A tyrosine on one of the target's helices sits where the two chains of an antibody meet, with a heavy-chain valine and a light-chain tyrosine both resting against it. The target is the bacterial 23S rRNA (cytosine(1962)-C(5))-methyltransferase RlmI, possibly just one domain of it, and the binder is an antibody Fv. Every structure and binding effect here comes from computation, not measurement.

Target sequence: MQVTLARTIEVKQAWMAKDEAVIYFGYQNHKSLFQKLLREFKEHKDFKDGYRLVTSNLPIINIKLFDEFLVWRTSNKYKR

Starting design: VH: QVQLVQSGAEVKKPGASVKVSCKASGYTFTHYFMHWVRQAPGQGLEYMGWIHFDSGNTNYAQKFQGRVTMTRDTSISTVYMEVRRLRSDDTAVYYCATFLVGSHVWGQGTLVTVSS VL: DIVMTQSPSSLSASVGDRVTITCRASQNINIYLHWYQHEPGKAPKLLIYAASSLGGGVTSRFSGSGSGTDFTLTISTLQPEDFATYYCLQIKSSTSTFGGGTKVDIK

Predicted structure:
């Protein structure tokens, strides 16, 4: 596993509506993959707090946690 | 401080192929999609397509279908873009670019000159 | 293919001027649009993503607005370092397309 030393800063968490997050992370041309990743994210024991429903129709995503989830997932891709 | 470093300029004859490399340095886990864009002399920017680092999946603009192949080697954080059956109007600067937390990081560009 | 019509193709302005550049999409692209700055001899730089969101490290003199088919890039107070060619890019379809560009010359 590759470990990256990250600076921890206590800052206001950035949250983004799901539809903007698709663009922010560059998945606009592979939305089915984004949906799969989001399901894994919201069900992950360490990352699930980064997913909220403001209303039943408005999922929002913690951008920092989702970025960390993607890094974590890539790092674990080759475990087997 | 992510950098994309591309291979050097190339001179090719019509009908040949060119393969441009794009190596990411400094940060490898945030390169989810690598995009390729070119600019011919006196022309605007032209989008070519993308490759997804993890899966190797690709999508090419229709103009380039059948002539362009993108591949990657995740062990050295490198993407390759090959254009086959080159024509003189393929003369351009070719750029790789990726998204990093809502922004593109671009390579320095690779000049490919196609002349007889 | 989605055609992006960018206007004007070129303009000249003085330092301190407010500059606006427009792109019109041939069909509804929602907010799936980026703006780029391109200086000769350098790689393009992302200014605005998703129509109105400021790119990382981009000065707040740049702003984007619009949705659907009509989009605007604004430079509130033109500076000498802002002369460049500006491009919009639609990212709605799998085959993204750039606008034709707007060259901004500073007098």
């Amino acid at each position: 596993m590759q470990v990256t030393l990250a600076r921890t800063i206590e800052v206001k968490q950035a949250w983004m509506a799901k539809d903007e997050a698709v663009i922010y992370f560059g998945y606009q041309n592979h939305k089915s993959l984004f949906q799969k990743l989001l399901r894994e994210f919201k069900e992950h024991k360490d990352f699930k707090d980064g997913y909220r429903l403001v209303t039943s129709n408005l999922p929002i995503i913690n951008i920092k946690l989702f970025d960390e989830f993607l890094v974590w997932r890539t790092s674990n891709k080759y475990k087997r | 401080q992510v950098q994309l470093v591309q291979s050097g300029a190339e001179v090719k004859k019509p009908g040949a192929s060119v393969k441009v490399s794009c190596k990411a340095s400094g940060y490898t886990f945030t390169h989810y999609f690598m995009h390729w864009v070119r600019q011919a002399p006196g022309q605007g920017l032209e989008y070519m397509g993308w490759i997804h680092f993890d899966s190797g999946n690709t999508n090419y603009a229709q103009k380039f279908q059948g002539r362009v192949t993108m591949t990657r080697d995740t062990s050295i954080s490198t993407v390759y873009m090959e254009v086959r059956r080159l024509r003189s109007d393929d003369t351009a600067v070719y750029y790789c670019a990726t998204f990093l937390v809502g922004s593109h990081v671009w390579g320095q560009g690779t000049l490919v000159t196609v002349s007889s | 293919d989605i055609v992006m019509t960018q206007s004007p193709s070129s303009l000249s302005a003085s330092v301190g001027d407010r500059v606006t550049i427009t792109c019109r999409a041939s069909q509804n692209i929602n907010i799936y649009l980026h703006w780029y700055q391109h200086e000769p001899g350098k790689a393009p730089k992302l200014l605005i993503y998703a129509a109105s969101s400021l790119g990382g490290g981009v000065t707040s003199r740049f702003s984007g607005s619009g949705s659907g088919t009509d989009f605007t890039l604004t430079i509130s107070t033109l500076q000498p370092e802002d002369f460049a060619t500006y491009y919009c890019l639609q990212i709605k379809s799998s085959t993204s397309t750039f606008g034709g560009g707007t060259k901004v010359d500073i007098k």

Binder residues are marked HC (heavy chain) or LC (light chain), and unmarked residues belong to the target. Numbering is sequential along each chain and follows no antibody scheme.

## Step 1: HC Gly102

HC p.Gly102Leu alters a CDR-H3 glycine that only grazes Tyr24. The binder's predicted grip loosens. The variant has no reliable placement on the target, perhaps because the loop needs glycine's flexibility or lacks room for leucine.

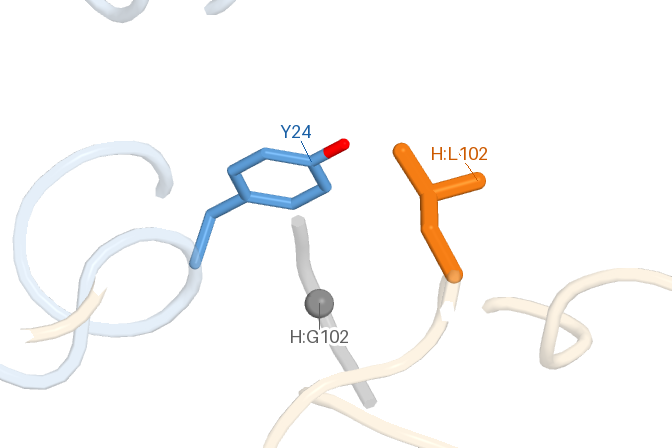
HC p.Gly102Leu laid onto the earlier pose near Tyr24, with the old side chain gray, the new one orange and target residues blue. Each close-up shows one of several predicted models, with close polar atoms joined by dashes; only those that persist from model to model count as bonds in the text.

## Step 2: HC His52

HC p.His52Tyr replaces a CDR-H2 histidine in faint contact with Tyr27 and Leu33. Put simply, the binder is predicted to stick much as before. Tyrosine settles against Leu33 and HC Asp54 gains a salt bridge to Lys77, but neither yields a net benefit, and histidine stays.

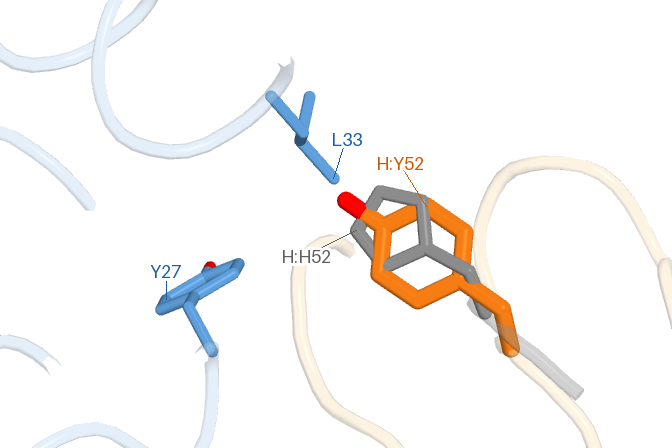
HC p.His52Tyr with Tyr27 and Leu33.

## Step 3: HC Thr30 and LC Tyr49

HC p.Thr30Phe changes a CDR-H1 residue that brushes Asp67 and Val71, while LC p.Tyr49Trp changes a framework residue lying against Tyr24. The pair is predicted to bind better, and both mutations carry forward.

The phenylalanine meets Thr74 and Tyr78, and the tryptophan spans Met16, Ile23 and Tyr24. HC His31 also gains hydrogen bonds to Tyr27 and Arg73. Larger rings plausibly bury more nonpolar surface, though the credit cannot be divided.

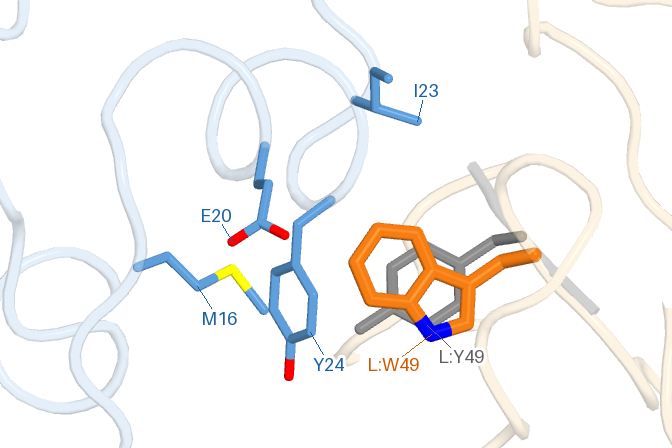
LC p.Tyr49Trp with Met16, Glu20, Ile23 and Tyr24.

## Step 4: HC His31 and LC Tyr32

HC p.His31Tyr replaces a CDR-H1 histidine that hydrogen-bonds to Tyr27, Arg73 and Thr74. LC p.Tyr32Met removes a CDR-L1 ring resting on Ile23 and Gln28. Judged against the best design so far, they confer diminished predicted binding.

The new tyrosine keeps most of histidine's contacts but drops the Thr74 hydrogen bond, and methionine loses Ile23. Either loss could matter.

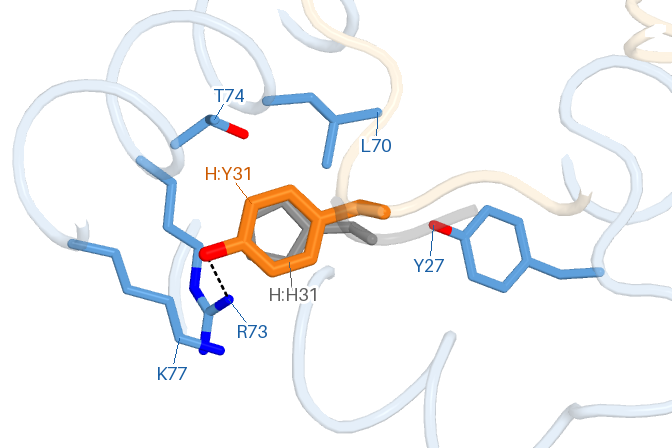
HC p.His31Tyr with Tyr27, Leu70, Arg73, Thr74 and Lys77.

## Step 5: HC His31 alone

HC p.His31Tyr now comes by itself, replacing the same partner of Tyr27, Arg73 and Thr74. Predicted affinity stays about level, and the mutation is not kept. Tyrosine reaches Leu37 and Leu70 to no evident advantage. This points to the LC methionine as the likely problem in step 4.

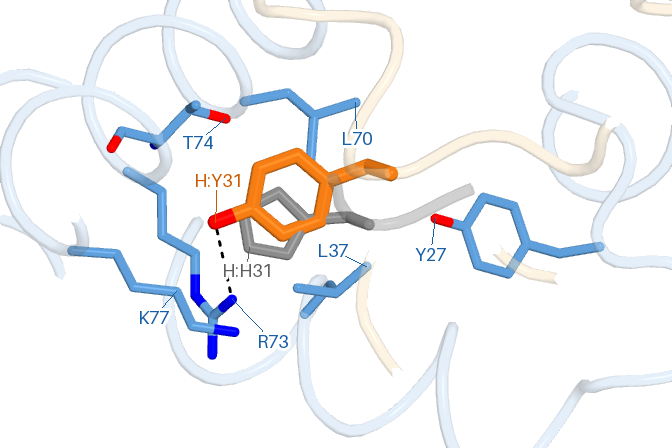
HC p.His31Tyr with Tyr27, Leu37, Leu70, Arg73, Thr74 and Lys77.

## Step 6: HC Phe30 and HC Val101

HC p.Phe30Gln removes the ring touching Thr74 and Tyr78. HC p.Val101Leu lengthens a CDR-H3 residue that leans on Tyr24 and bonds to it backbone to backbone. Modelled binding is weaker.

The pose shifts, glutamine misses Tyr78, and leucine loses the backbone bond. Hydrogen bonds from HC His31 to Arg73 and HC Asp54 to Tyr78 also go. Either mutation could be disturbing the fit.

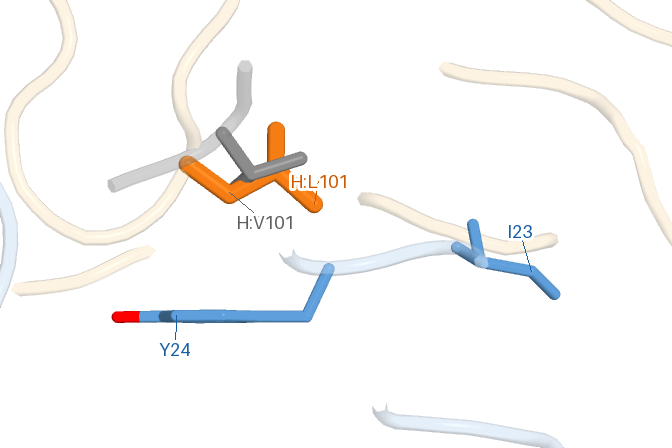
HC p.Val101Leu with Ile23 and Tyr24.

## Step 7: HC Leu100 and LC His34

HC p.Leu100Ala trims a CDR-H3 side chain touching Phe25, and LC p.His34Phe replaces a CDR-L1 residue just within reach of Ile23. The predicted grip tightens, and both are kept.

Alanine still touches Phe25, phenylalanine still only skims Ile23, and HC contacts with Arg73 and Leu70 disappear. The contacts do not explain this gain.

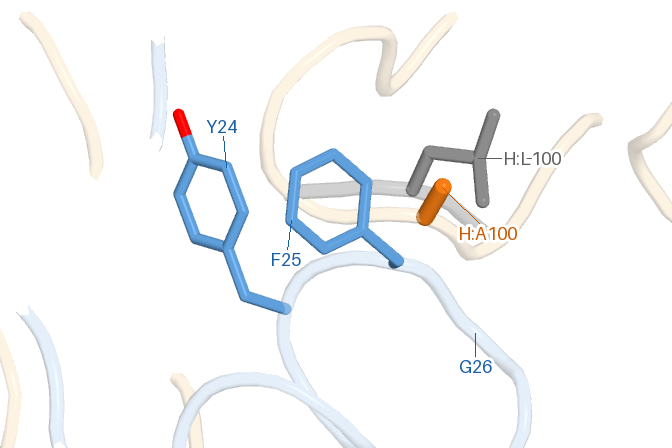
HC p.Leu100Ala with Tyr24, Phe25 and Gly26.

## Step 8: HC Phe33 and LC Ile91

HC p.Phe33Asn removes a CDR-H1 ring set against Tyr27 and His30. LC p.Ile91His changes a CDR-L3 residue that touches Gln28 and bonds to it through the backbone. The binder is expected to stick less tightly.

Asparagine hydrogen-bonds to Asn29 and His30, and histidine to Gln28 and Asn29, but HC contacts with Tyr27 are lost. Polar bonds must compete with water and may not repay the lost aromatic packing.

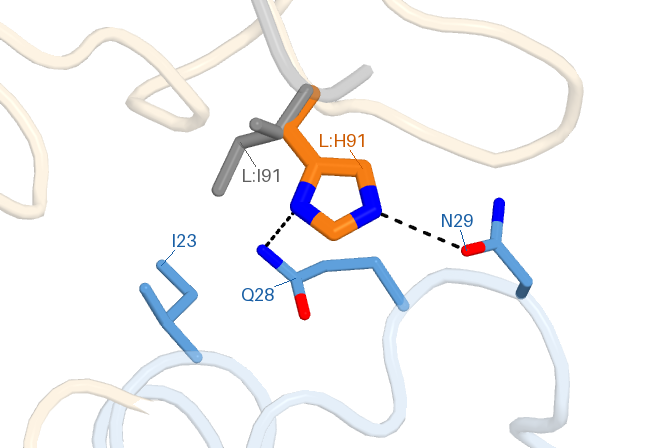
LC p.Ile91His with Ile23, Gln28 and Asn29.

## Step 9: LC Trp49

LC p.Trp49Phe shrinks the ring covering Met16, Ile23 and Tyr24. The prediction is far worse binding. Phenylalanine keeps Met16 and Tyr24 but trades Ile23 for Glu20. Tryptophan's broad double ring appears necessary to cover the whole hydrophobic patch.

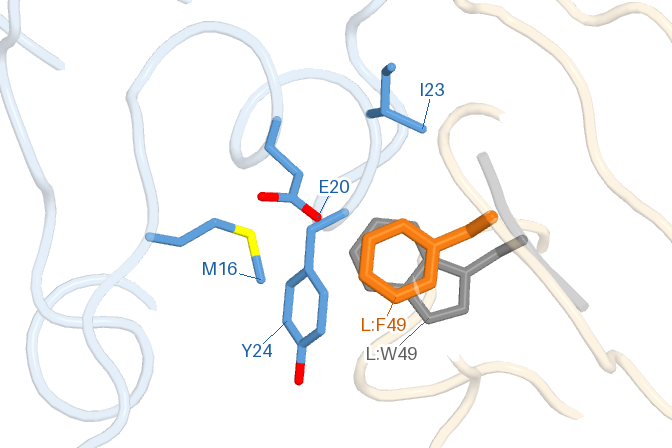
LC p.Trp49Phe with Met16, Glu20, Ile23 and Tyr24.

## Step 10: LC Ser93

LC p.Ser93Gly strips the side chain from a CDR-L3 residue that lightly touches Asn29. This confers essentially no change in computed binding, so serine stays. Glycine's backbone bonds to Asn29 while LC Ile91 loses its bond to Gln28, one of several trades that may cancel out.

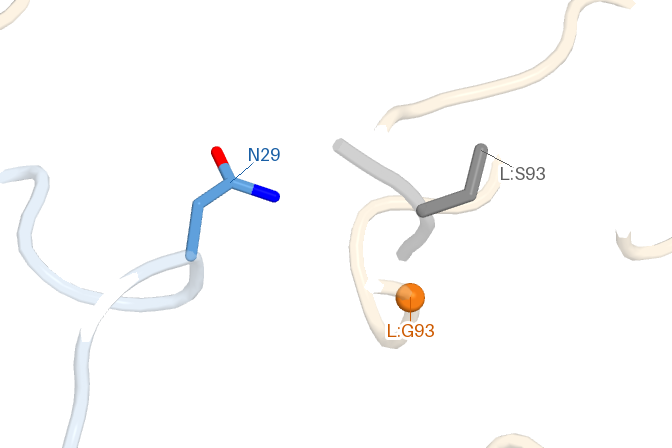
LC p.Ser93Gly with Asn29.

## Step 11: HC Asp54 and LC Trp49

HC p.Asp54Leu removes a CDR-H2 carboxylate that forms a salt bridge with Lys77 and hydrogen-bonds to Tyr78. LC p.Trp49Leu removes the ring over Met16, Ile23 and Tyr24. Predicted affinity falls sharply.

No dependable pose emerges. Leucine cannot pair with a charge or match tryptophan's breadth, but given step 9, the LC mutation alone might account for the drop.

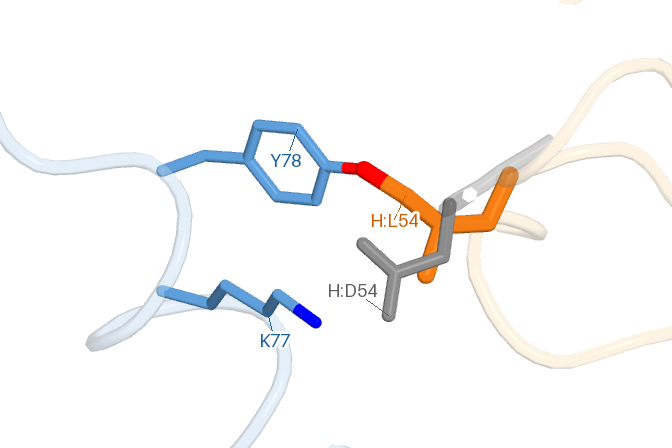
HC p.Asp54Leu with Lys77 and Tyr78.

## Step 12: LC Ser93 again

LC p.Ser93Phe puts a large ring where serine grazes Asn29. Predicted binding is weaker. The new residue and LC Ile91 make backbone bonds to Asn29, while LC Lys92 loses its own. The ring finds nothing to lie against, so this polar spot seems to tolerate small residues better than bulky ones.

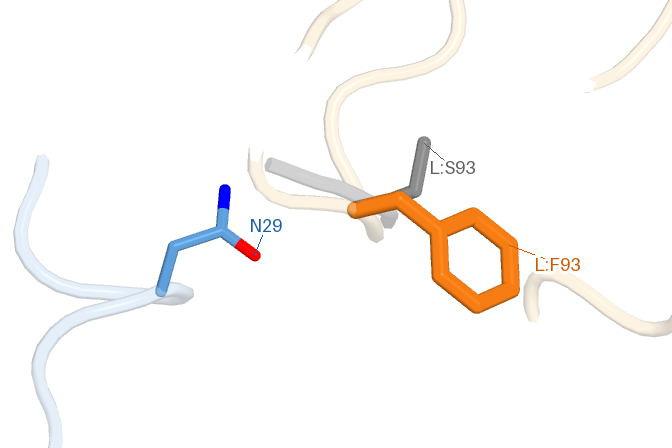
LC p.Ser93Phe with Asn29.

## Step 13: HC His52 again

HC p.His52Phe replaces a histidine that now just reaches Leu33. The modelled grip tightens, and phenylalanine carries forward.

The ring lies against Leu33, and HC Tyr32 gains a hydrogen bond to Asp67. Tyrosine reached Leu33 in step 2 without benefit, so its hydroxyl may be a burden here, although that design also differed elsewhere.

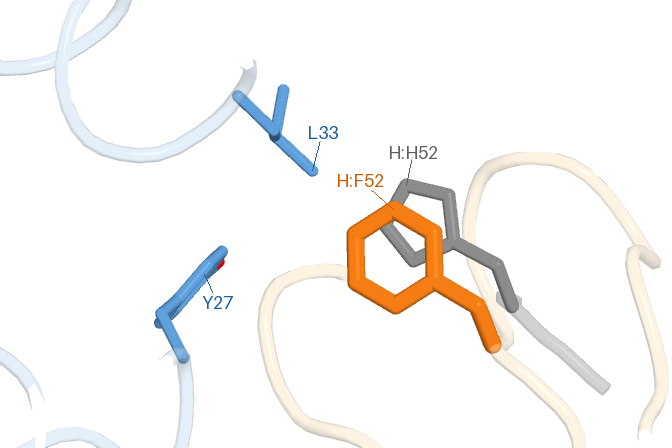
HC p.His52Phe with Tyr27 and Leu33.

## Step 14: HC Phe30 and LC Ser94

HC p.Phe30Trp enlarges the ring on Thr74 and Tyr78, and LC p.Ser94Arg lengthens a CDR-L3 residue at the edge of Asn29. The binder is predicted to stick less tightly.

Tryptophan keeps the same partners and arginine bonds to the Asn29 backbone, while framework residue HC Thr74 loses Tyr78. Contacts mostly increase, so they offer no clear explanation.

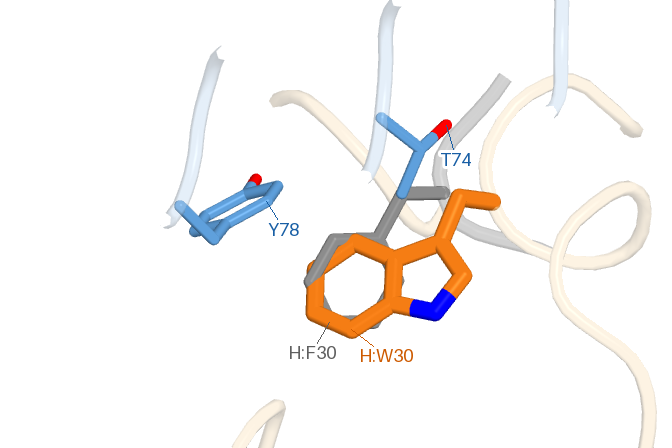
HC p.Phe30Trp with Thr74 and Tyr78.

## Step 15: HC Phe30 and HC Ala100

HC p.Phe30Thr and HC p.Ala100Leu restore the starting residues at positions touching Thr74 and Tyr78, and Phe25, respectively. The variant is computed to bind far worse.

Those partners all remain, and threonine even hydrogen-bonds to Thr74. Threonine may cover less surface, or leucine may crowd Phe25. At least one of the two earlier mutations seems to matter.

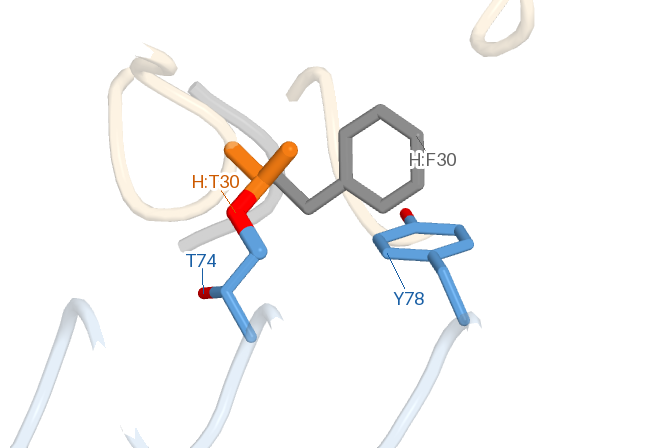
HC p.Phe30Thr with Thr74 and Tyr78.

## Step 16: LC Ile91

LC p.Ile91Gly removes the side chain from a residue that touches and backbone-bonds to Gln28. Against the best design so far, it confers improved predicted binding and is kept.

Glycine only brushes Gln28, Asn29 and Lys31, and some hydrogen bonds vanish elsewhere. However, HC Phe33 gains Leu33, HC Trp50 gains Asn29 and HC Phe52 gains Tyr27. Removing bulk may let the target loop settle against these rings.

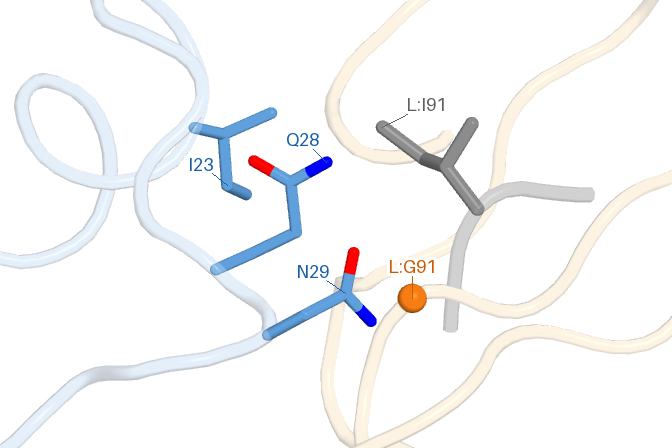
LC p.Ile91Gly with Ile23, Gln28 and Asn29.

## Step 17: LC Tyr32

LC p.Tyr32His puts a smaller, more polar ring in place of one touching Ile23, Gln28 and Lys31. Expected affinity falls steeply. Histidine loses Gln28, whereas methionine in step 4 lost Ile23, suggesting that tyrosine's value lies in spanning both.

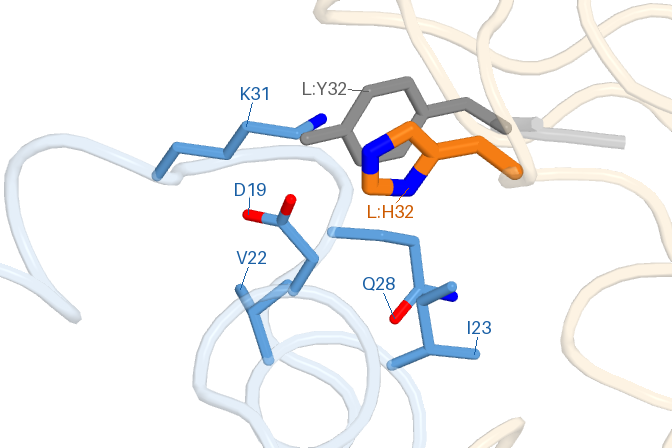
LC p.Tyr32His with Asp19, Val22, Ile23, Gln28 and Lys31.

## Step 18: HC Phe33 and LC Gly91

HC p.Phe33Val removes the ring touching Tyr27, His30 and Leu33, while LC p.Gly91Asp adds a charge where glycine skims Gln28, Asn29 and Lys31. Predicted binding is much weaker.

The complex cannot be modelled with confidence. Valine may leave a gap, or aspartate may bury a charge in a tight space.

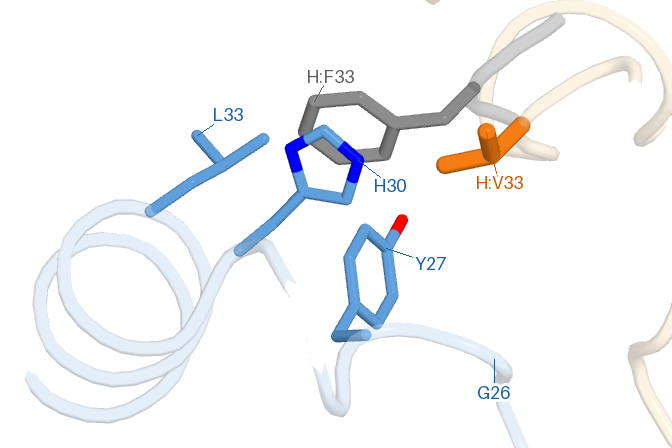
HC p.Phe33Val with Gly26, Tyr27, His30 and Leu33.

## What the target wants

The best design overall comes from step 16. It carries HC p.Thr30Phe, p.His52Phe and p.Leu100Ala with LC p.His34Phe, p.Tyr49Trp and p.Ile91Gly. It is predicted to bind far better than the start, with a confidently modelled interface.

Final design: VH: QVQLVQSGAEVKKPGASVKVSCKASGYTFFHYFMHWVRQAPGQGLEYMGWIFFDSGNTNYAQKFQGRVTMTRDTSISTVYMEVRRLRSDDTAVYYCATFAVGSHVWGQGTLVTVSS VL: DIVMTQSPSSLSASVGDRVTITCRASQNINIYLFWYQHEPGKAPKLLIWAASSLGGGVTSRFSGSGSGTDFTLTISTLQPEDFATYYCLQGKSSTSTFGGGTKVDIK

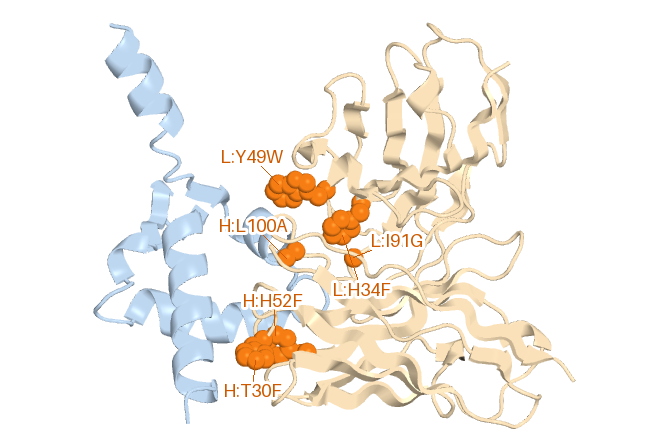
The whole final complex, with the target pale blue, the binder pale orange and side chains that differ from the start as orange spheres.

The predictions favor aromatic rings over the target's nonpolar patches. The clearest cases are LC Trp49 across Met16, Ile23 and Tyr24, LC Tyr32 across Ile23, Gln28 and Lys31, and HC Phe52 against Tyr27 and Leu33. HC Phe33 on Tyr27, His30 and Leu33, HC Phe30 on Thr74 and Tyr78, and LC Phe34 near Ile23 fit the pattern, though none is tested alone.

They also favor small residues in the CDR3 loops: glycine at LC 91 and HC 102, serine or glycine at LC 93, and possibly alanine at HC 100. The modelled polar anchors are HC Asp54, which pairs with Arg73 and Lys77, and backbone bonds from HC His31 to Tyr27 and HC Val101 to Tyr24.

The predictions argue against shrinking the rings at LC 32 and LC 49, adding bulk at HC 102 or LC 93, and assuming that extra hydrogen bonds will make up for lost aromatic contact.